The surface this nanobody covers on its target, a DUF3718 domain-containing protein from Gammaproteobacteria, is formed by helices and an adjoining loop, with hydrophobic side chains set among polar ones. All structures and binding effects here come from computation rather than measurement.

Target: MKSFILGSLIAATAVAGVSFSQPAKAQNELALSLCTYVQGDDTMRLRKKLRDSRVRMRDVYSGIQCNGQSLLQFAMTNGSNEIGTFMVGRLSVDDLASSGDYQWAQQNGHGGSPIAAAIKERAGL

Starting nanobody: QVQLVETGGGLVQPGGSLKLSCAASGSISNFFLMGWYRQAPGKQRELVATMNDNDLTLSEDSVKGRFTISRDNAKNTVYLQMNSLKPEDTAVYYCNAVSKSPSGEKYWGQGTQVTVSS

Folding the sequences together gives this model.
């Protein structure tokens, strides 16, 4: 009985490992796609990628960086106003308020960005 | 500060191949993103292929399986191998890069003409 119970605990650990088994390569490919489409202000390709990958913007936003920047920061850096405004509309008020992206815009010379204005309006800042 | 110069364009028959080169005046290991865009007459510039600094690549659906992006860091050059060329691939092809620097500077080449015609 006792040695059998220890074997059962190993099986439970394997189930937890499966829960963490999302491949790093698939996450990196999603990030490359989103960073590329943000750089190019390609809202249509971003929407298609989210749909085909069956993820929502709010589910992946905090986990993706482009050149050390958030997706909205990267959009502001690149002047990608259409895709940036689209992404603001797909994020919750709480996510936008807590992201630091509006403060980043003010501190990094992007205070005049239409994307920063959209963040401010939607998040009540 | 970084200059990008494209070469390798030209006239080719349908089904033919071309290899484009994008020579950088600085180290391409300093790029976060590098890639190829194209613009046909009367159309907007569109993505062809990109790669990141870890050699992960992305290609537009219409060229997937026919075009391959690559690089040679020692030569500071980004390539586009173009196979099974079609008349709709006719465009000016531009090299593009985004710097790893915090300012994220973008660089564009002047473009090279590719014409696919019999």
């Amino acid at each position: 009985m006792k040695s059998f119970i220890l074997g059962s605990l190993i099986a439970a650990t394997a189930v937890a490992g499966v829960s963490f088994s999302q491949p790093a390569k698939a996450q990196n490919e999603l990030a490359l796609s989103l960073c590329t489409y943000v750089q190019g202000d390609d809202t249509m390709r971003l929407r298609k990628k989210l749909r085909d990958s069956r993820v929502r913007m709010r589910d992946v936003y905090s986990g993706i960086q482009c050149n050390g920047q958030s997706l909205l920061q990267f959009a502001m850096t690149n002047g990608s106003n259409e895709i940036g405004t689209f992404m603001v509309g797909r994020l919750s008020v709480d996510d936008l308020a807590s992201s630091g992206d509006y403060q980043w815009a003010q501190q990094n010379g992007h205070g005049g960005s239409p994307i920063a204005a959209a963040i401010k309006e939607r998040a009540g800042l | 500060q970084v200059q990008l110069v494209e070469t390798g364009g030209g006239l080719v028959q349908p089904g033919g191949s071309l290899k484009l080169s994008c020579a950088a005046s600085g180290s391409i290991s300093n790029f976060f993103l590098m890639g190829w865009y194209r613009q046909a007459p009367g159309k907007q510039r569109e993505l062809v292929a990109t790669m990141n600094d870890n050699d992960l690549t992305l290609s537009e659906d219409s060229v997937k399986g026919r075009f391959t992006i690559s690089r040679d860091n020692a030569k500071n050059t980004v390539y586009l191998q173009m196979n099974s060329l079609k008349p709709e691939d006719t465009a000016v092809y531009y090299c593009n890069a985004v710097s790893k620097s915090p300012s994220g500077e973008k660089y564009w080449g002047q473009g090279t003409q590719v014409t696919v015609s019999s």

Numbering runs sequentially along each chain, not by an antibody scheme. Substitutions are always in the binder, and each mutant is compared with the working design, the best so far.

## Mutant 1

What would you expect from L33I/N54S/D55G?

Prediction: Much weaker binding. In CDR1, Leu33 rests against target Gln39, whereas Ile33 meets target Leu32 and Cys35. CDR2 positions 54 and 55 make no lasting contact before or after. Isoleucine's branching may fit poorly, but the CDR2 substitutions could also disturb their loop.

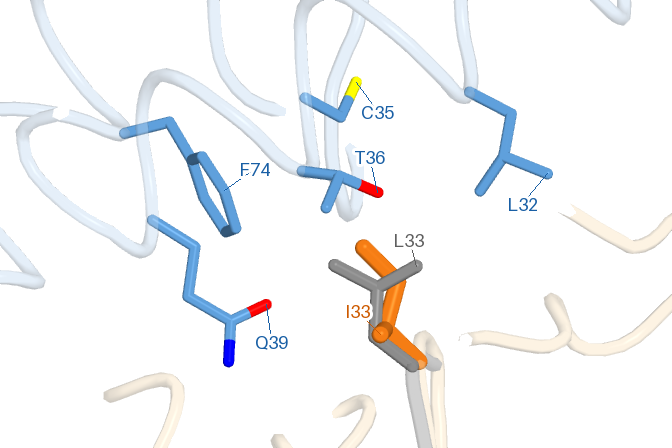
L33I near target Leu32, Cys35 and Gln39, with the old side chain gray, the new one orange and target residues blue. Each close-up shows one of several predicted models, with close polar atoms joined by dashes; a bond that most other predictions lack is treated as absent in the text.

## Mutant 2

How does F32R alter the interaction?

Prediction: It is greatly diminished. Phe32 in CDR1 nestles against target Cys35, Cys66, Asn67 and Phe74; with arginine, the complex cannot be modelled reliably. This largely nonpolar patch probably accommodates a charge poorly.

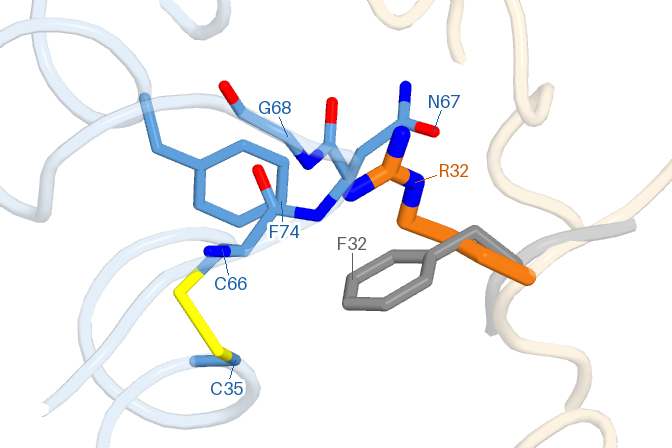
F32R laid onto the earlier pose, near target Cys35, Cys66, Asn67 and Phe74.

## Mutant 3

Does S99D strengthen or weaken binding?

Prediction: It weakens it sharply, leaving no dependable pose. Ser99 in CDR3 makes a backbone hydrogen bond with target Asn67. Aspartate could in principle do the same, so the contacts leave the loss unexplained.

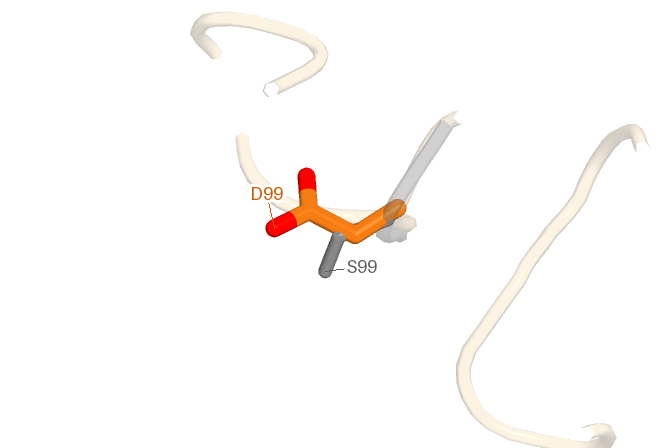
S99D laid onto the earlier pose, with no target residue close enough to draw.

## Mutant 4

True or false: T50D binds less tightly than the working design?

Prediction: True, far less tightly, and its placement is uncertain. Thr50 in CDR2 both touches and hydrogen-bonds to target Thr36. Aspartate lacks threonine's hydroxyl and methyl, and may be costly to bury.

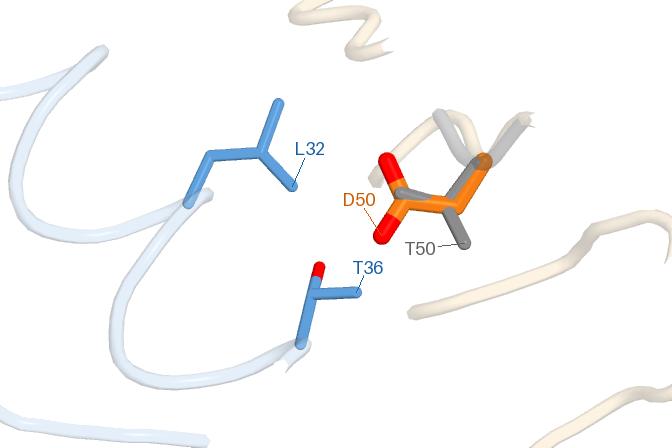
T50D laid onto the earlier pose, near target Leu32 and Thr36.

## Mutant 5

Does F32L/S99Y/S101P lose affinity?

Prediction: Yes, a great deal, and no trustworthy complex emerges. The ring facing target Phe74 is removed, and CDR3's Ser99 and Ser101, both backbone-bonded to target Asn67, are replaced. Proline cannot donate a backbone hydrogen bond, though any of these substitutions could be responsible.

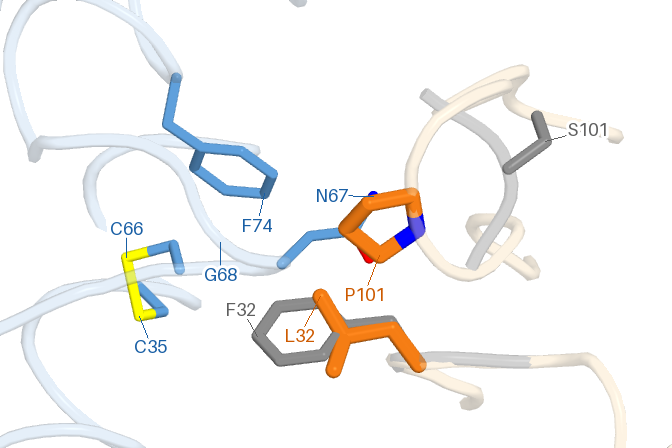
F32L and S101P laid onto the earlier pose, near target Cys66, Asn67 and Phe74.

## Mutant 6

Could you tell whether L56V gains or loses affinity?

Prediction: It gains affinity. Like leucine, Val56 in CDR2 touches target Asn28, Glu29 and Leu32, while binder Leu58 loses contact with target Thr36. The shorter side chain may sit more comfortably against the helix, although the contacts show no clear cause. L56V enters the working design.

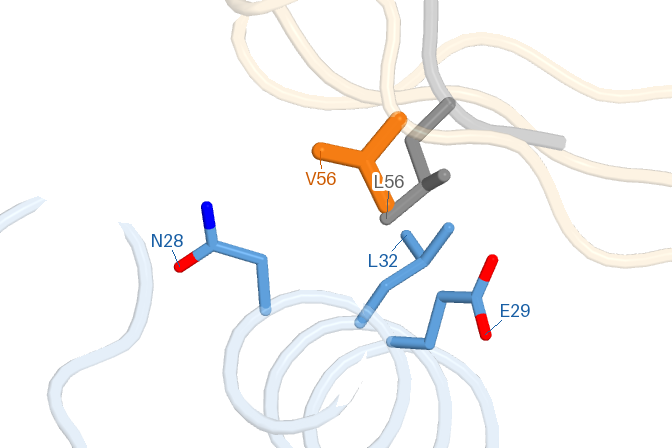
L56V beside target Asn28, Glu29 and Leu32.

## Mutant 7

What would you expect from adding L58M?

Prediction: Stronger binding. Leu58 in CDR2 touches target Leu32, Ser33 and Tyr37; Met58 lies against target Glu29 and Ser33. Binder Leu33 now reaches target Phe74, and framework Leu47 and Glu60 engage target Tyr37, though binder Asn96 loses its hydrogen bond to target Gln39. Flexible methionine may let the surrounding interface settle. L58M is carried forward.

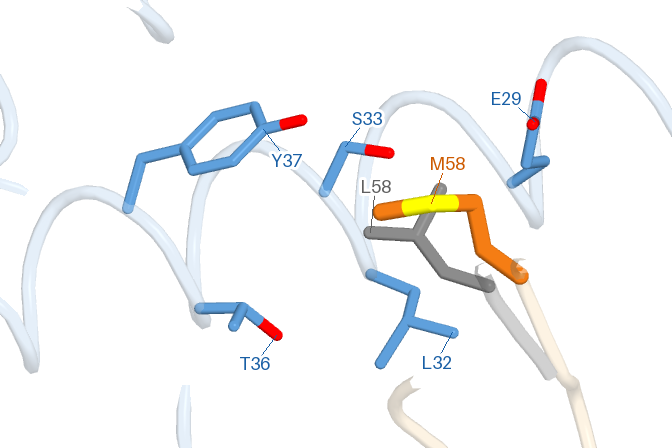
L58M beside target Glu29, Leu32, Ser33 and Tyr37.

## Mutant 8

How does V56L alter the interaction?

Prediction: It is severely diminished. Val56 touches target Asn28 and Leu32, but restoring leucine leaves the pose unresolved. Since Leu56 was tolerated alongside binder Leu58, Met58's benefit appears to depend on a smaller neighbor.

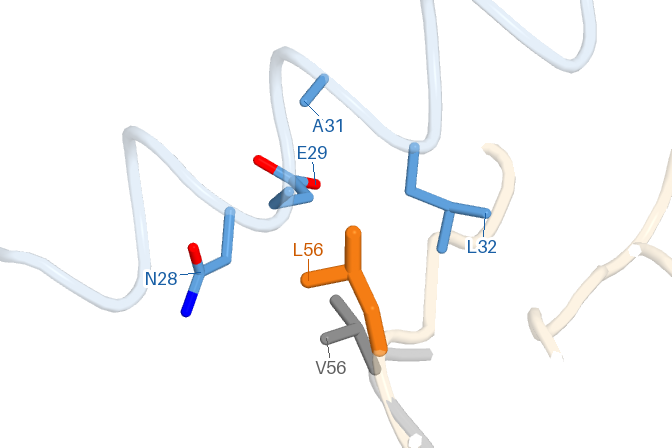
V56L laid onto the earlier pose, near target Asn28, Glu29 and Leu32.

## Mutant 9

Does F32H/V56M/V98S strengthen or weaken binding?

Prediction: It weakens it greatly, and the binder docks differently. His32 leaves the patch around target Phe74 for target Tyr37 and Arg45, while Met56 moves onto target Leu32, Cys35 and Phe74. In CDR3, Ser98 loses valine's contact with target Gln39. Methionine may be competing for the hydrophobic patch, but no substitution is isolated.

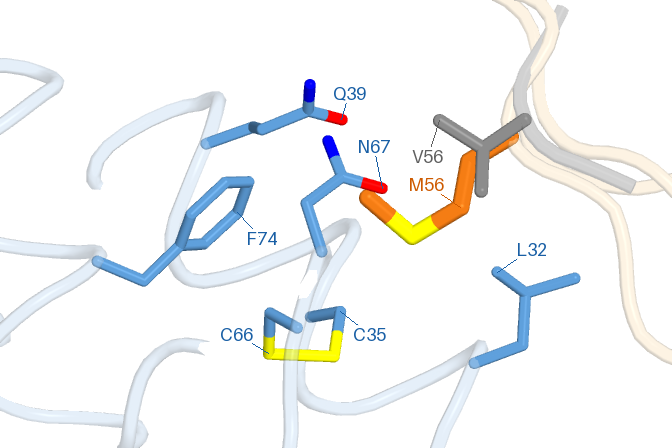
V56M near target Leu32, Cys35 and Phe74, with the old binder laid onto the new pose.

## Mutant 10

True or false: F32L/L33M/G104N binds less tightly?

Prediction: True, it binds less tightly. Binder Leu32 keeps target Asn67 and Phe74 but loses the cysteines. Met33 trades target Phe74 for Leu32 and Thr36. In CDR3, where glycine only grazed the target, Asn104 touches Phe74 and Thr77 and hydrogen-bonds to Asn78. These gains may not offset the missing ring and lost hydrogen bonds to target Thr36 and Gln39.

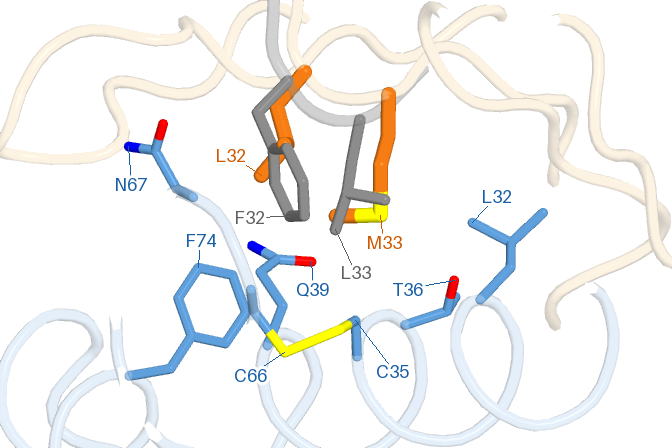
L33M and F32L near target Leu32, Cys35, Gln39 and Phe74.

## Mutant 11

Does T50R/T57S/M58D lose affinity?

Prediction: Yes, heavily. Arg50 hydrogen-bonds to target Ser33 instead of Thr36, and Ser57, like threonine, scarcely reaches the target. Asp58 gives up methionine's contacts with target Glu29 and Ser33. Repulsion from Glu29 and arginine's bulk are both plausible causes.

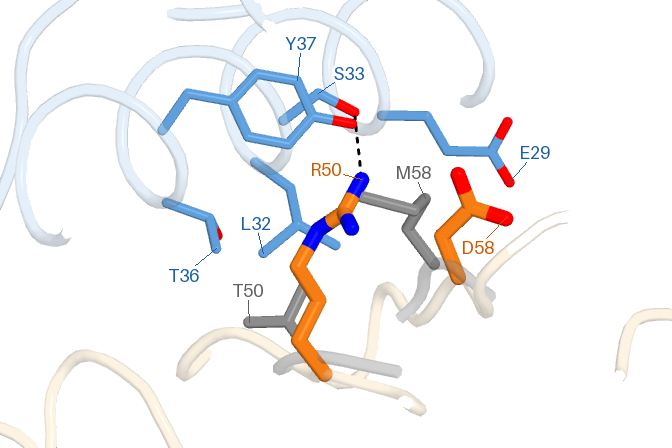
T50R and M58D near target Glu29, Ser33 and Thr36.

## Mutant 12

Could you tell whether N30D gains or loses affinity?

Prediction: Neither; affinity stays about the same. This CDR1 position makes no lasting target contact with either residue, so the charge probably has little to act on. The working design keeps Asn30.

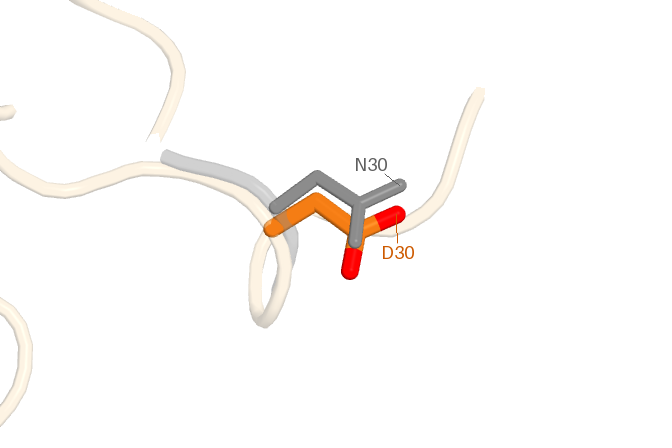
N30D, with no target residue close enough to draw.

## Mutant 13

What would you expect from K106Q?

Prediction: Much weaker binding. Lys106 in CDR3 hydrogen-bonds to the backbone of target Gln39 and touches target Asn78. Gln106 hydrogen-bonds to both residues, yet binder Leu33 loses target Phe74, binder Tyr37 its bond to Gln39, and binder Lys100 its backbone bond to Asn67. Lysine's reach or charge may support the wider arrangement.

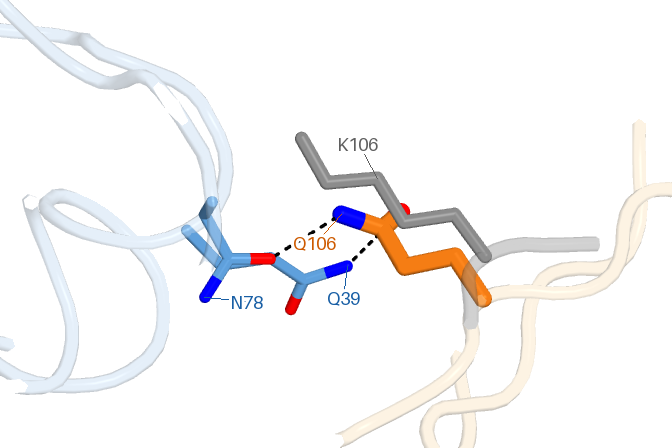
K106Q beside target Gln39 and Asn78.

## Mutant 14

How does F32W/T57P/G104N alter the interaction?

Prediction: It is greatly diminished. Trp32 keeps phenylalanine's partners, Pro57 remains peripheral, and Asn104 hydrogen-bonds to target Asn67 and touches Thr77. However, binder Leu33 loses target Gln39 and Phe74, and binder Lys64 approaches the like-charged target Lys49. The larger ring may displace its neighbor, or proline may strain CDR2.

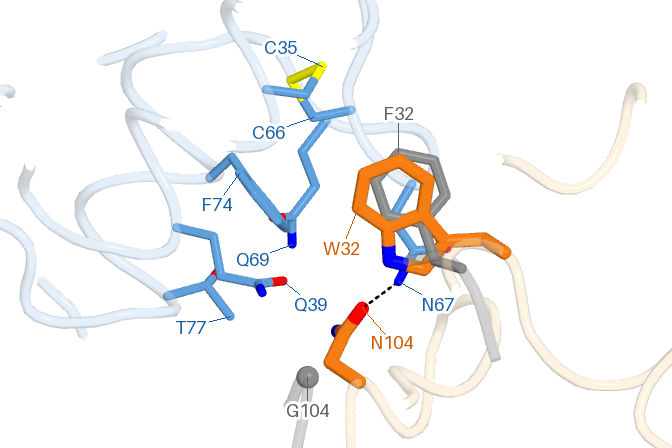
F32W and G104N near target Cys35, Asn67, Phe74 and Thr77.

## Mutant 15

Does L33R/N96S/K106G strengthen or weaken binding?

Prediction: It weakens it drastically, with no credible pose. Leu33, Lys106 and, marginally, CDR3's Asn96 all meet target Gln39. Placing a charge near target Phe74 while removing the lysine probably disrupts this region, though the effects cannot be separated.

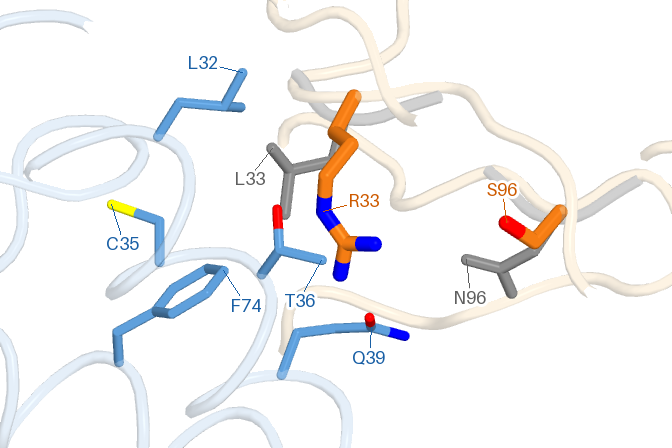
L33R and N96S laid onto the earlier pose, near target Thr36, Gln39 and Phe74.

## Mutant 16

True or false: F32Y/V98S/G104Y binds less tightly?

Prediction: False; it binds more tightly. Tyr32 loses target Cys35 but keeps Cys66 and Phe74, and hydrogen-bonds to the Asn67 backbone. Ser98 replaces valine's nonpolar contact with a hydrogen bond to target Gln39. Tyr104 lies against target Asn67, Gln69 and Thr77, bonding to Gln69 and the Asn67 backbone. Binder Lys106 gains a bond to target Asn78, although the Leu33, Tyr37 and Lys100 contacts lost in mutant 13 disappear here too, so their loss is not decisive. Hydroxyls and rings plausibly suit this amide-rich surface, but the credit is shared. All three substitutions are kept.

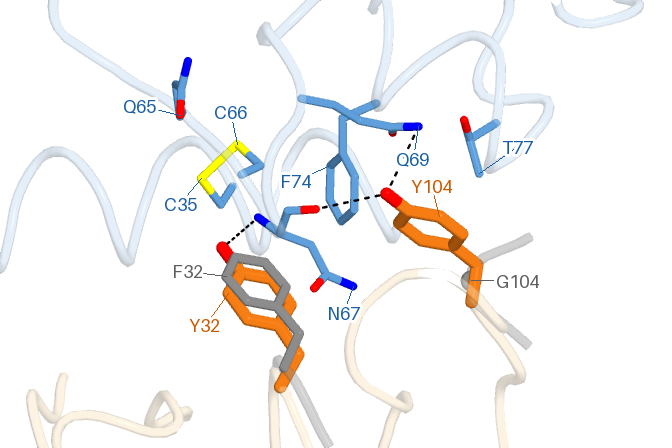
F32Y and G104Y near target Cys66, Asn67, Gln69, Phe74 and Thr77.

## What the target wants

The best design carries F32Y/L56V/L58M/V98S/G104Y. It has a confidently modelled interface and is predicted to bind far better than the start.

Final nanobody: QVQLVETGGGLVQPGGSLKLSCAASGSISNFYLMGWYRQAPGKQRELVATMNDNDVTMSEDSVKGRFTISRDNAKNTVYLQMNSLKPEDTAVYYCNASSKSPSYEKYWGQGTQVTVSS

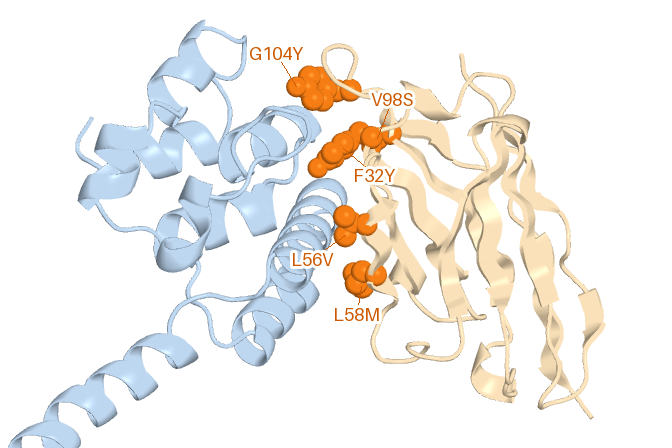
The final complex, with the target pale blue, the binder pale orange and side chains that differ from the start as orange spheres.

The predictions favor phenylalanine or tyrosine at binder position 32, against target Cys66, Asn67 and Phe74. Along the helix bearing target Leu32 and Thr36, they favor small, neutral Thr50 and compact Val56 paired with flexible Met58. Around target Gln39 they favor keeping Leu33 and Lys106, and at the Asn67 loop, Ser99 and Ser101 with their backbone bonds. Ser98 and Tyr104 add hydrogen bonds, but are supported only together with Tyr32. Framework Glu46 and Glu60 form salt bridges with target Arg45, and Asp61 with target Lys48, though none was varied.

The predictions argue against Arg32, Asp50, Asp99 and Gln106 in the binder, and against Leu56 alongside Met58. Leucine, histidine and tryptophan at 32 appear only in losing combinations, so the case against them is less certain.